Engineer: A small alanine on a helix sits at the heart of this site, on a RidA family protein from Pseudonocardiaceae.

The target sequence is: MAIVSAHSFGFEAEKTYGYSQSYRVGDTVHVSGQLAWDADGNFVEGTFADQVERTFANIDRVLAHYGAGREQIVQDFTVVVDLPTWFGEFSALHVAYYGDHRPASTICGVVALAFPGQLVEINAVLALGA

The starting nanobody is: QVQLQESGGGLVQAGGSLRLSCAASGRTSKINVMAWFRQTPGKEREFVAAILWKNNIALYADSVKGRLTISRGNAKNTVSLQMNVLKPDDTAVYYCAAYVSEDGKTYKYWGQGTQVTVSS

Backbone model:
């Protein structure tokens, strides 16, 4: 039987809306969409760059829970409000985050995200045995 | 540590051109992106352009496409921002930035900024 476990940051919203921050199945981890929230789960308004950087910091928080590095992110999926405006900046920040690592990546434009002022959200898949 | 020095700012008439330069020094071997931002008083810094260090691919804010060009400079570890058909709205302090990824962290370094003023 593969290991199956959920991971929580302890945010009240996780209980209210019924989700986990990540979900491990064997050596694969499914990371829920991260966004620009602080340690207590409050959305932090900011520039597009501020939000992307905080979103990646929150992905790093999940990595730390599993003792994983960024090179173990095998897939990410990014959604962006008004993608044509932000595509260039996101692409630069994405390269800055991963360095030489190149995950399977998707980016899409969307009409809106959960919080007023939210511009970006990123989910990911980790491979812990890799 | 990475140190960045901008140059090339100044006063120019609308429709004119300027070329900004940024020289990186210090521990530059781990730079993976260099970028230009700009800031007007009372507003937050806004992204202008970036160049990916390994393959020299240039990326731009939508608002500056077709007028501004980022490229590697002639000197080692430099980038340039060619600014054409300048408008009064381009008036800002222009900052160079460098992104360094090392040991699972991303570090961002800023230059001091160079003033660009476009008169009408």
């Amino acid at each position: 039987m593969a290991i199956v476990s959920a991971h929580s940051f302890g945010f009240e919203a996780e209980k209210t809306y019924g989700y986990s921050q990540s979900y491990r199945v064997g050596d694969t981890v499914h990371v829920s969409g991260q966004l620009a929230w602080d340690a207590d789960g409050n959305f932090v308004e900011g520039t597009f760059a501020d939000q992307v950087e905080r979103t990646f910091a929150n992905i790093d928080r999940v990595l730390a829970h599993y003792g994983a590095g960024r090179e173990q992110i095998v897939q990410d999926f990014t959604v962006v409000v008004d993608l044509p405006t932000w595509f260039g900046e996101f692409s630069a920040l994405h390269v800055a985050y991963y360095g030489d690592h190149r995950p399977a990546s998707t980016i899409c434009g969307v009409v809106a995200l959960a919080f007023p002022g939210q511009l970006v959200e990123i989910n990911a898949v980790l491979a812990l045995g890799a | 540590q990475v140190q960045l020095q901008e140059s090339g700012g100044g006063l120019v008439q609308a429709g004119g051109s300027l070329r900004l330069s940024c020289a990186a020094s210090g521990r530059t071997s781990k730079i993976n992106v260099m970028a230009w931002f700009r800031q007007t008083p009372g507003k937050e810094r806004e992204f202008v352009a970036a160049i990916l260090w390994k393959n020299n691919i240039a990326l731009y804010a939508d608002s500056v496409k077709g007028r501004l060009t980022i490229s590697r400079g002639n000197a080692k570890n430099t980038v340039s921002l060619q600014m054409n058909v300048l408008k009064p709205d381009d008036t800002a302090v222009y900052y160079c930035a460098a992104y360094v990824s090392e040991d699972g962290k991303t570090y961002k370094y800023w230059g001091q900024g160079t003033q660009v003023t476009v008169s009408s």

How does it engage that alanine?

Analyst: Every structure and binding effect here comes from computation, with no experiment behind it. Numbering runs sequentially along each chain, making that alanine target Ala96. Binder Val33, Tyr99 and Thr106 rest against it, while Asn32, Ser101 and Thr106 hydrogen-bond to its backbone. Further out, binder Lys54 and Lys108 form salt bridges with target Asp100 and Glu53, respectively.

Engineer: Would the L52I+D103G variant bind the target better or worse than the starting design?

Analyst: Better, by prediction, so it becomes the running best. In CDR2, binder Ile52 touches target Val95 as the leucine does, and position 103 in CDR3 has no lasting contact as either aspartate or glycine. The contacts don't explain the gain.

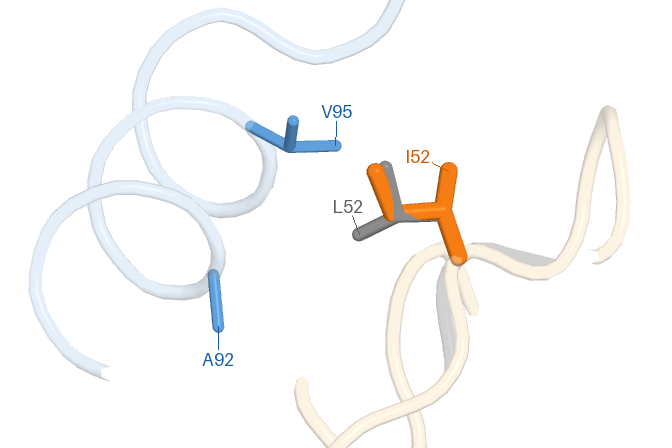
L52I beside target Ala92 and Val95, with the old side chain gray, the new one orange and target residues blue. These views use one predicted model apiece and draw its polar contacts as dashes; the text goes by what most predictions agree on, which may be fewer bonds.

Engineer: Would L59Q+T106I tighten or loosen the grip on the target?

Analyst: It is predicted to loosen it greatly, and no reliable pose emerges. Binder Leu59, in CDR2, covers target Gly88, Ser91 and Ala92, a patch that may suit polar glutamine poorly. Binder Thr106, in CDR3, hydrogen-bonds to target Arg70 and the Ala96 backbone, and isoleucine lacks its hydroxyl. Either mutation could be responsible.

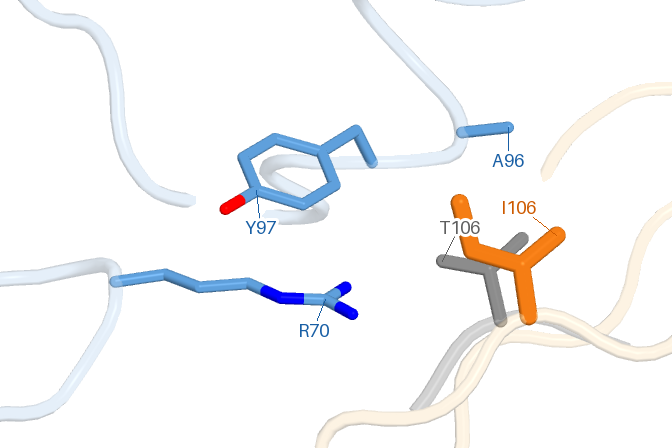
T106I with target Arg70, Ala96 and Tyr97.

Engineer: Does N32W+L59Y cost us anything in binding?

Analyst: Yes, much of the predicted binding is lost, and the pose is uncertain. Tryptophan replaces the small CDR1 asparagine that bonds to the backbone of target Ala96, while tyrosine brings a ring and a hydroxyl to the patch around target Gly88. Crowding is plausible, but only an inference.

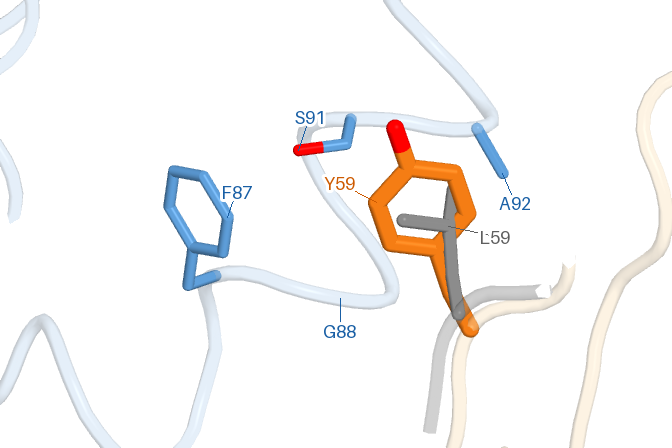
L59Y with target Phe87, Gly88, Ser91 and Ala92.

Engineer: Can you tell me whether L59F+S101Y damages the interface?

Analyst: No damage; it is expected to benefit binding, and both mutations join the running best. Binder Phe59 keeps the leucine's contacts with target Gly88, Ser91 and Ala92, small residues that leave room for a flat ring. In CDR3, Tyr101 trades the serine's bond to target Ala96 for packing against target Tyr97, Tyr98 and Gly99. Binder Asn32 also picks up a bond to the backbone of target Val95. Broader coverage of the helix may explain the gain, though neither mutation can claim it alone.

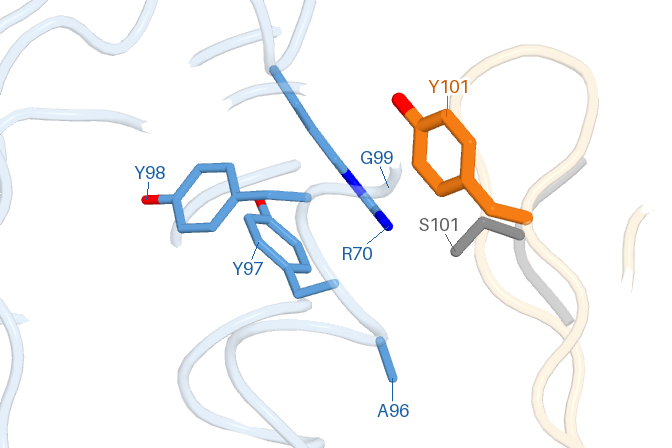
S101Y with target Arg70 and Ala96 through Gly99.

Engineer: Weaker or stronger: the binder with Y99W+G104A?

Analyst: Much weaker as modelled, with no dependable pose. In CDR3, Tyr99 lies against target Leu93 and Ala96, and the Gly104 backbone hydrogen-bonds to target Arg70. Tryptophan may fit that space badly, or alanine may resist a loop shape that glycine adopts easily.

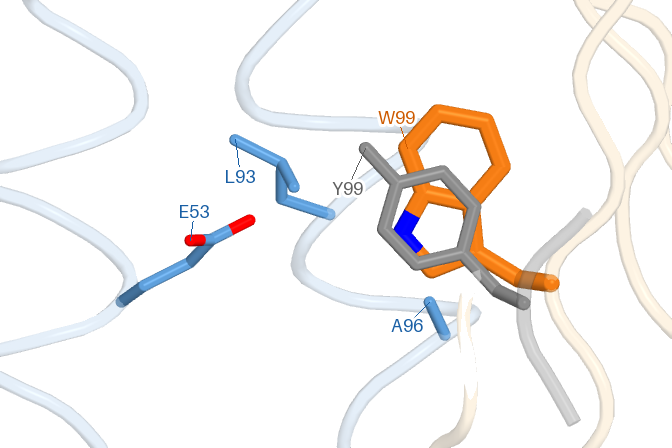
Y99W with target Glu53, Leu93 and Ala96.

Engineer: Is V33S+K108Y a gain or a loss for binding, in your view?

Analyst: A large predicted loss, and the binder cannot be placed with confidence. Serine puts a polar group where Val33, in CDR1, meets the nonpolar target Val95 and Ala96. Tyrosine removes the CDR3 charge that pairs with target Glu53. Both could hurt.

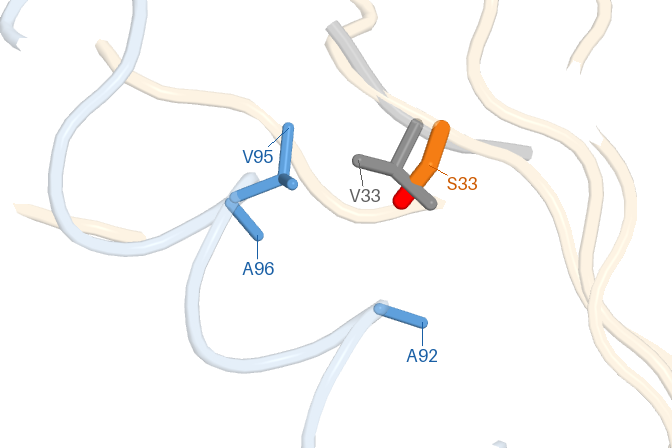
V33S with target Ala92, Val95 and Ala96.

Engineer: Would K54Y+Y99S bind better or worse than the running best?

Analyst: Far worse, the prediction says. With no trustworthy pose, I can only reason from the old contacts. Tyrosine cannot replace the salt bridge from CDR2 to target Asp100, and serine is probably too short to cover target Leu93 and Ala96.

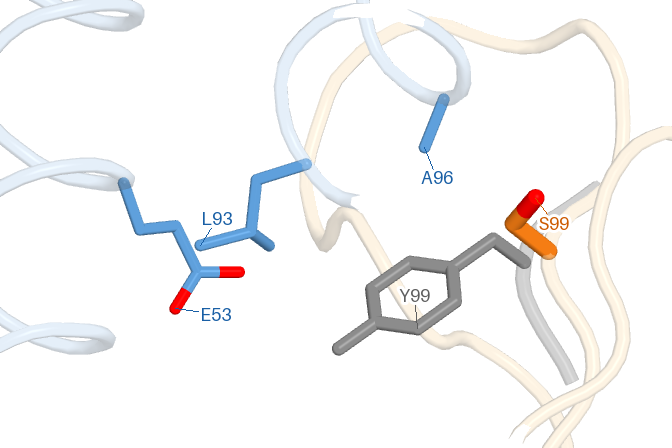
Y99S with target Glu53, Leu93 and Ala96.

Engineer: Would I52V+Y101F tighten or loosen the grip?

Analyst: Tighten it, as computed, and this design becomes the running best. Binder Val52 still meets target Val95, and Phe101 still lies against target Tyr97, Tyr98 and Gly99. That packing evidently needs neither the isoleucine's extra carbon nor the tyrosine's hydroxyl, though the unchanged contacts leave the improvement unexplained.

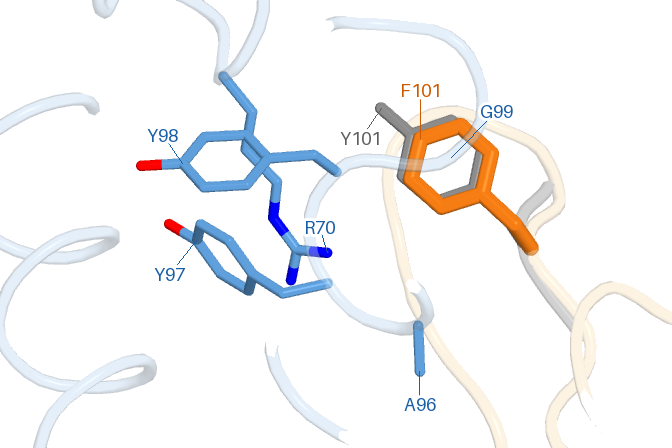
Y101F with target Arg70 and Ala96 through Gly99.

Engineer: Does V33F+T106F cost us any binding?

Analyst: Yes, the predicted cost is heavy, and no convincing pose remains. Binder Val33 and Thr106 both sit against target Ala96, where large rings may hold the two proteins apart. Phenylalanine also lacks the threonine's hydroxyl for bonding to target Arg70 and the Ala96 backbone.

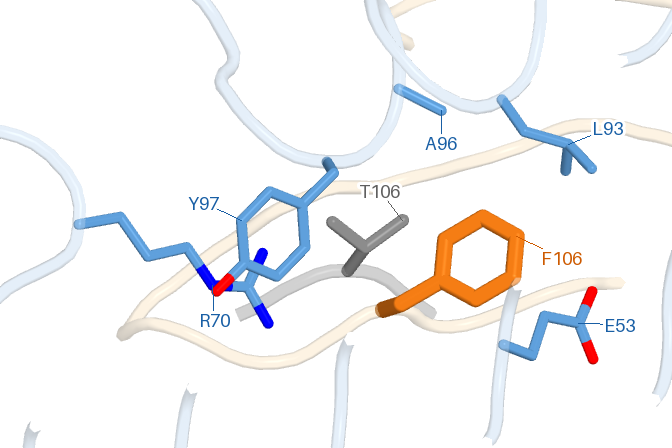
T106F laid onto the earlier design's pose, with target Glu53, Arg70, Leu93, Ala96 and Tyr97.

Engineer: Does Y99M+G104S damage the interface?

Analyst: Yes, binding is expected to suffer badly, and the new contacts are uncertain. Flexible methionine may cover target Leu93 and Ala96 less well than the tyrosine ring, and serine may disturb the glycine backbone that reaches target Arg70. These binder positions again change together, so their effects cannot be separated.

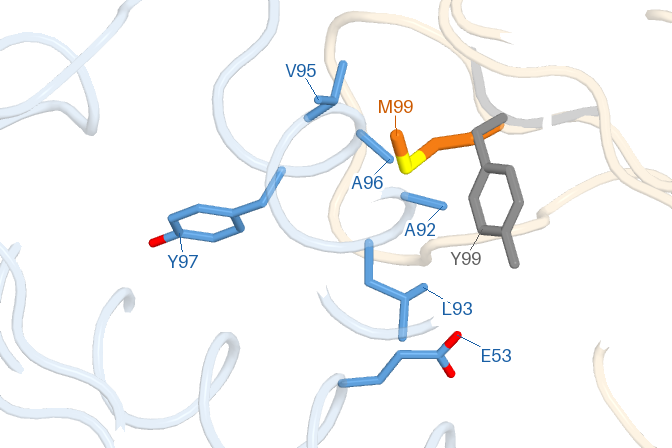
Y99M laid onto the earlier design's pose, with target residues including Glu53, Leu93 and Ala96.

Engineer: Weaker or stronger with F101I+K108R?

Analyst: Much weaker, by prediction. Binder Arg108 preserves the salt bridge to target Glu53, but Ile101 only grazes target Ala96 through Gly99, and binder Thr106 stops packing against Ala96. Losing the ring's broad face seems the likelier cause, although the arginine may contribute.

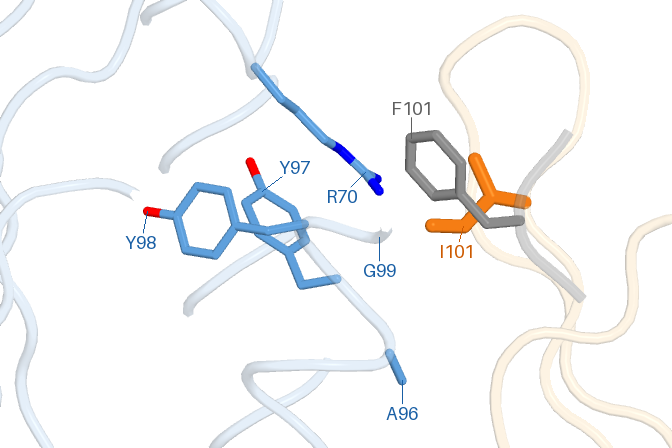
F101I with target Arg70 and Ala96 through Gly99.

Engineer: Is V52L+F101S a gain or a loss?

Analyst: A large computed loss. Both binder positions return to their starting residues. Leu52 still touches target Val95, while Ser101 recovers its bond to the backbone of target Ala96 but gives up the packing on Tyr97, Tyr98 and Gly99. Binder Phe47 and Phe59 also lose touch with target Ala92. The hydrogen bond seems a poor exchange for the ring.

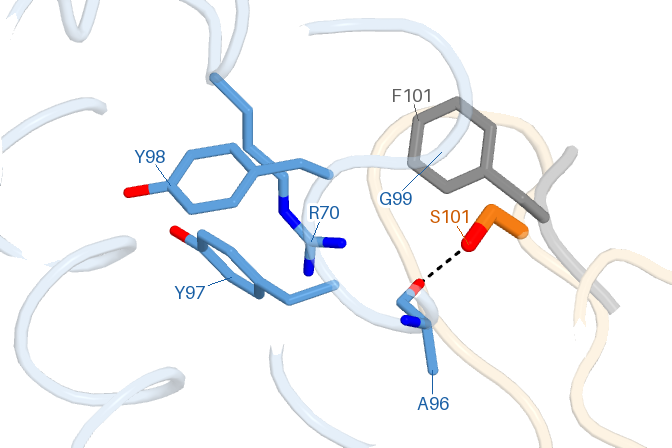
F101S with target Arg70 and Ala96 through Gly99.

Engineer: Would F101P+K108Q bind better or worse than the running best?

Analyst: Far worse, as modelled. Binder Pro101 holds no stable contact, and neutral Gln108 loses the bridge to target Glu53, merely brushing target Thr47, Ala49, Asp50 and Glu89. Binder Thr106 loses both its bond and its packing with target Ala96, perhaps because proline reshapes CDR3. A new contact between binder Phe59 and target Val95 does not compensate.

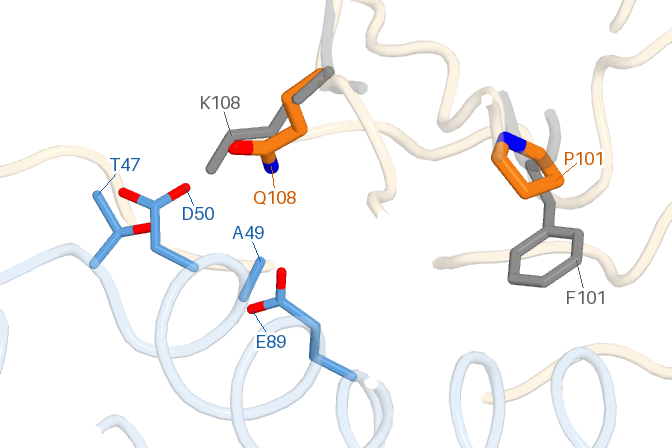
F101P+K108Q, with the old binder laid onto the new pose, beside target Thr47, Ala49, Asp50 and Glu89.

Engineer: Would F101L+T106I tighten or loosen the grip?

Analyst: Loosen it sharply, in the prediction. Binder Leu101 only skims target Arg70, Ala96 and Gly99. Ile106 rests against target Ala96 and Tyr97 but forfeits the threonine's hydrogen bonds. Elsewhere, binder Lys54 gains packing with target Asp100 and binder Phe59 with target Val95, while binder Phe47 leaves target Ala92. Being hydrophobic is apparently not enough for this pair of positions.

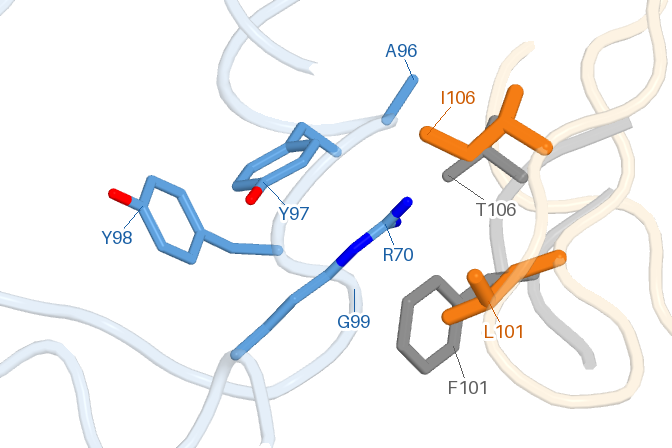
F101L+T106I with target Arg70 and Ala96 through Gly99.

Engineer: Does V52L+N56G cost us anything?

Analyst: Yes, a great deal of predicted binding. Binder Leu52 keeps the contact with target Val95, and position 56 has no consistent contact before or after. Only the packing of framework Phe47 against target Ala92 disappears, which hardly explains so large a drop. A change in CDR2 shape or flexibility is possible.

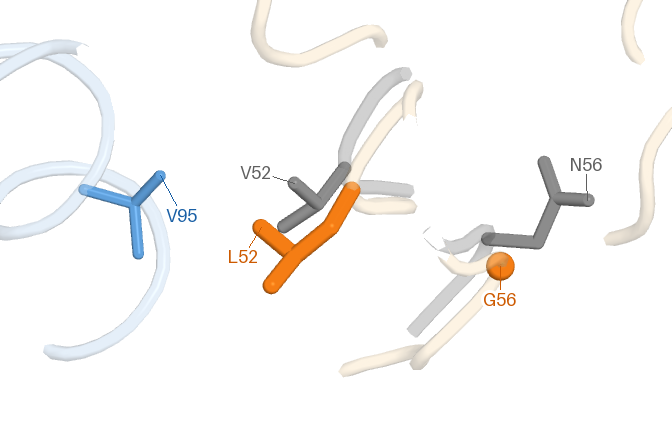
V52L+N56G with target Val95.

Engineer: Can you tell me whether V33P+F59Y damages the interface?

Analyst: It does; modelled binding suffers severely. Binder Pro33 keeps target Ala96 but swaps Val95 for Ala92, while binder Tyr59 makes the opposite swap. Binder Asn32 loses its bond to target Val95, and binder Phe101 leaves target Tyr97 and Tyr98 while gaining Arg70. This suggests that the nanobody sits differently along the helix.

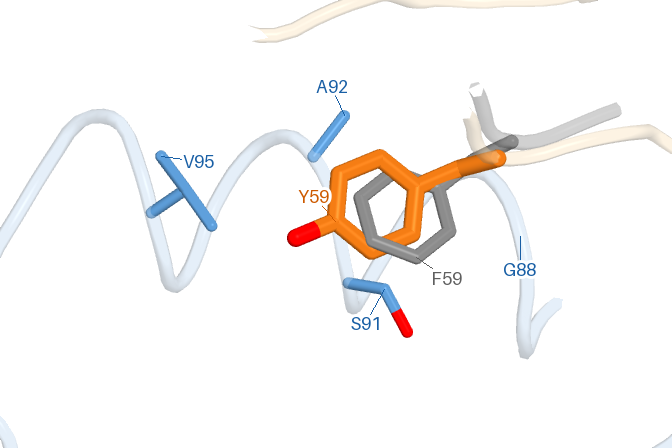
F59Y with target Gly88, Ser91, Ala92 and Val95.

Engineer: Weaker or stronger: the binder with N32G+K54R?

Analyst: Much weaker, as computed. Glycine drops the asparagine's bond to the backbone of target Val95. Binder Arg54 retains the bridge to target Asp100 but lies near target Arg102, where like charges may repel. Binder Phe101 also comes away from target Tyr97 and Tyr98, so several causes are possible.

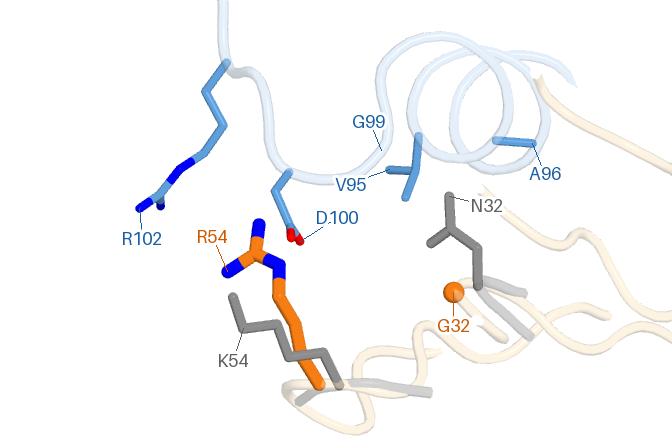
N32G+K54R with target Val95, Ala96, Gly99, Asp100 and Arg102.

Engineer: Which design is best overall?

Analyst: The one carrying L52V+L59F+S101F+D103G relative to the start. It is predicted to bind far better than the starting nanobody, and its interface is modelled with confidence.

Its sequence is: QVQLQESGGGLVQAGGSLRLSCAASGRTSKINVMAWFRQTPGKEREFVAAIVWKNNIAFYADSVKGRLTISRGNAKNTVSLQMNVLKPDDTAVYYCAAYVFEGGKTYKYWGQGTQVTVSS

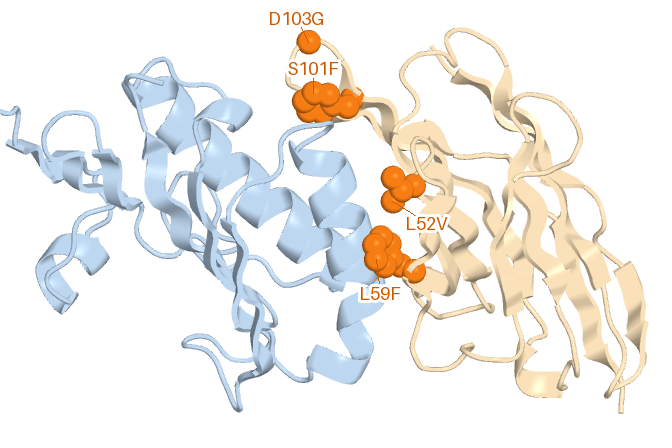
The whole final complex, with the target pale blue, the binder pale orange and the side chains that differ from the start as orange spheres.

Engineer: What does this target want from a binder?

Analyst: The predictions favor close packing along the target helix from Gly88 to Tyr98, with polar anchors around it. Because the mutations come in pairs, each preference is an inference.

On the binder, they favor phenylalanine at 59, alongside Phe47, over the helix's small residues, and an aromatic ring at 101 over its end. Tyr99 covers target Leu93 and Ala96, and compact valines at 33 and 52 meet target Val95. The binder's hydrogen bonds come from Asn32 and Thr106 to the helix backbone, and from Thr106 and the Gly104 backbone to target Arg70. Lysines at 54 and 108 pair with target Asp100 and Glu53.

The same predictions argue against bulky side chains at binder positions 32, 33 and 106, a polar tip at 59, leucine at 52, or a non-aromatic residue at 101. They also favor leaving Tyr99, Gly104 and both lysines alone, since even the designs that keep a salt bridge through arginine fare much worse.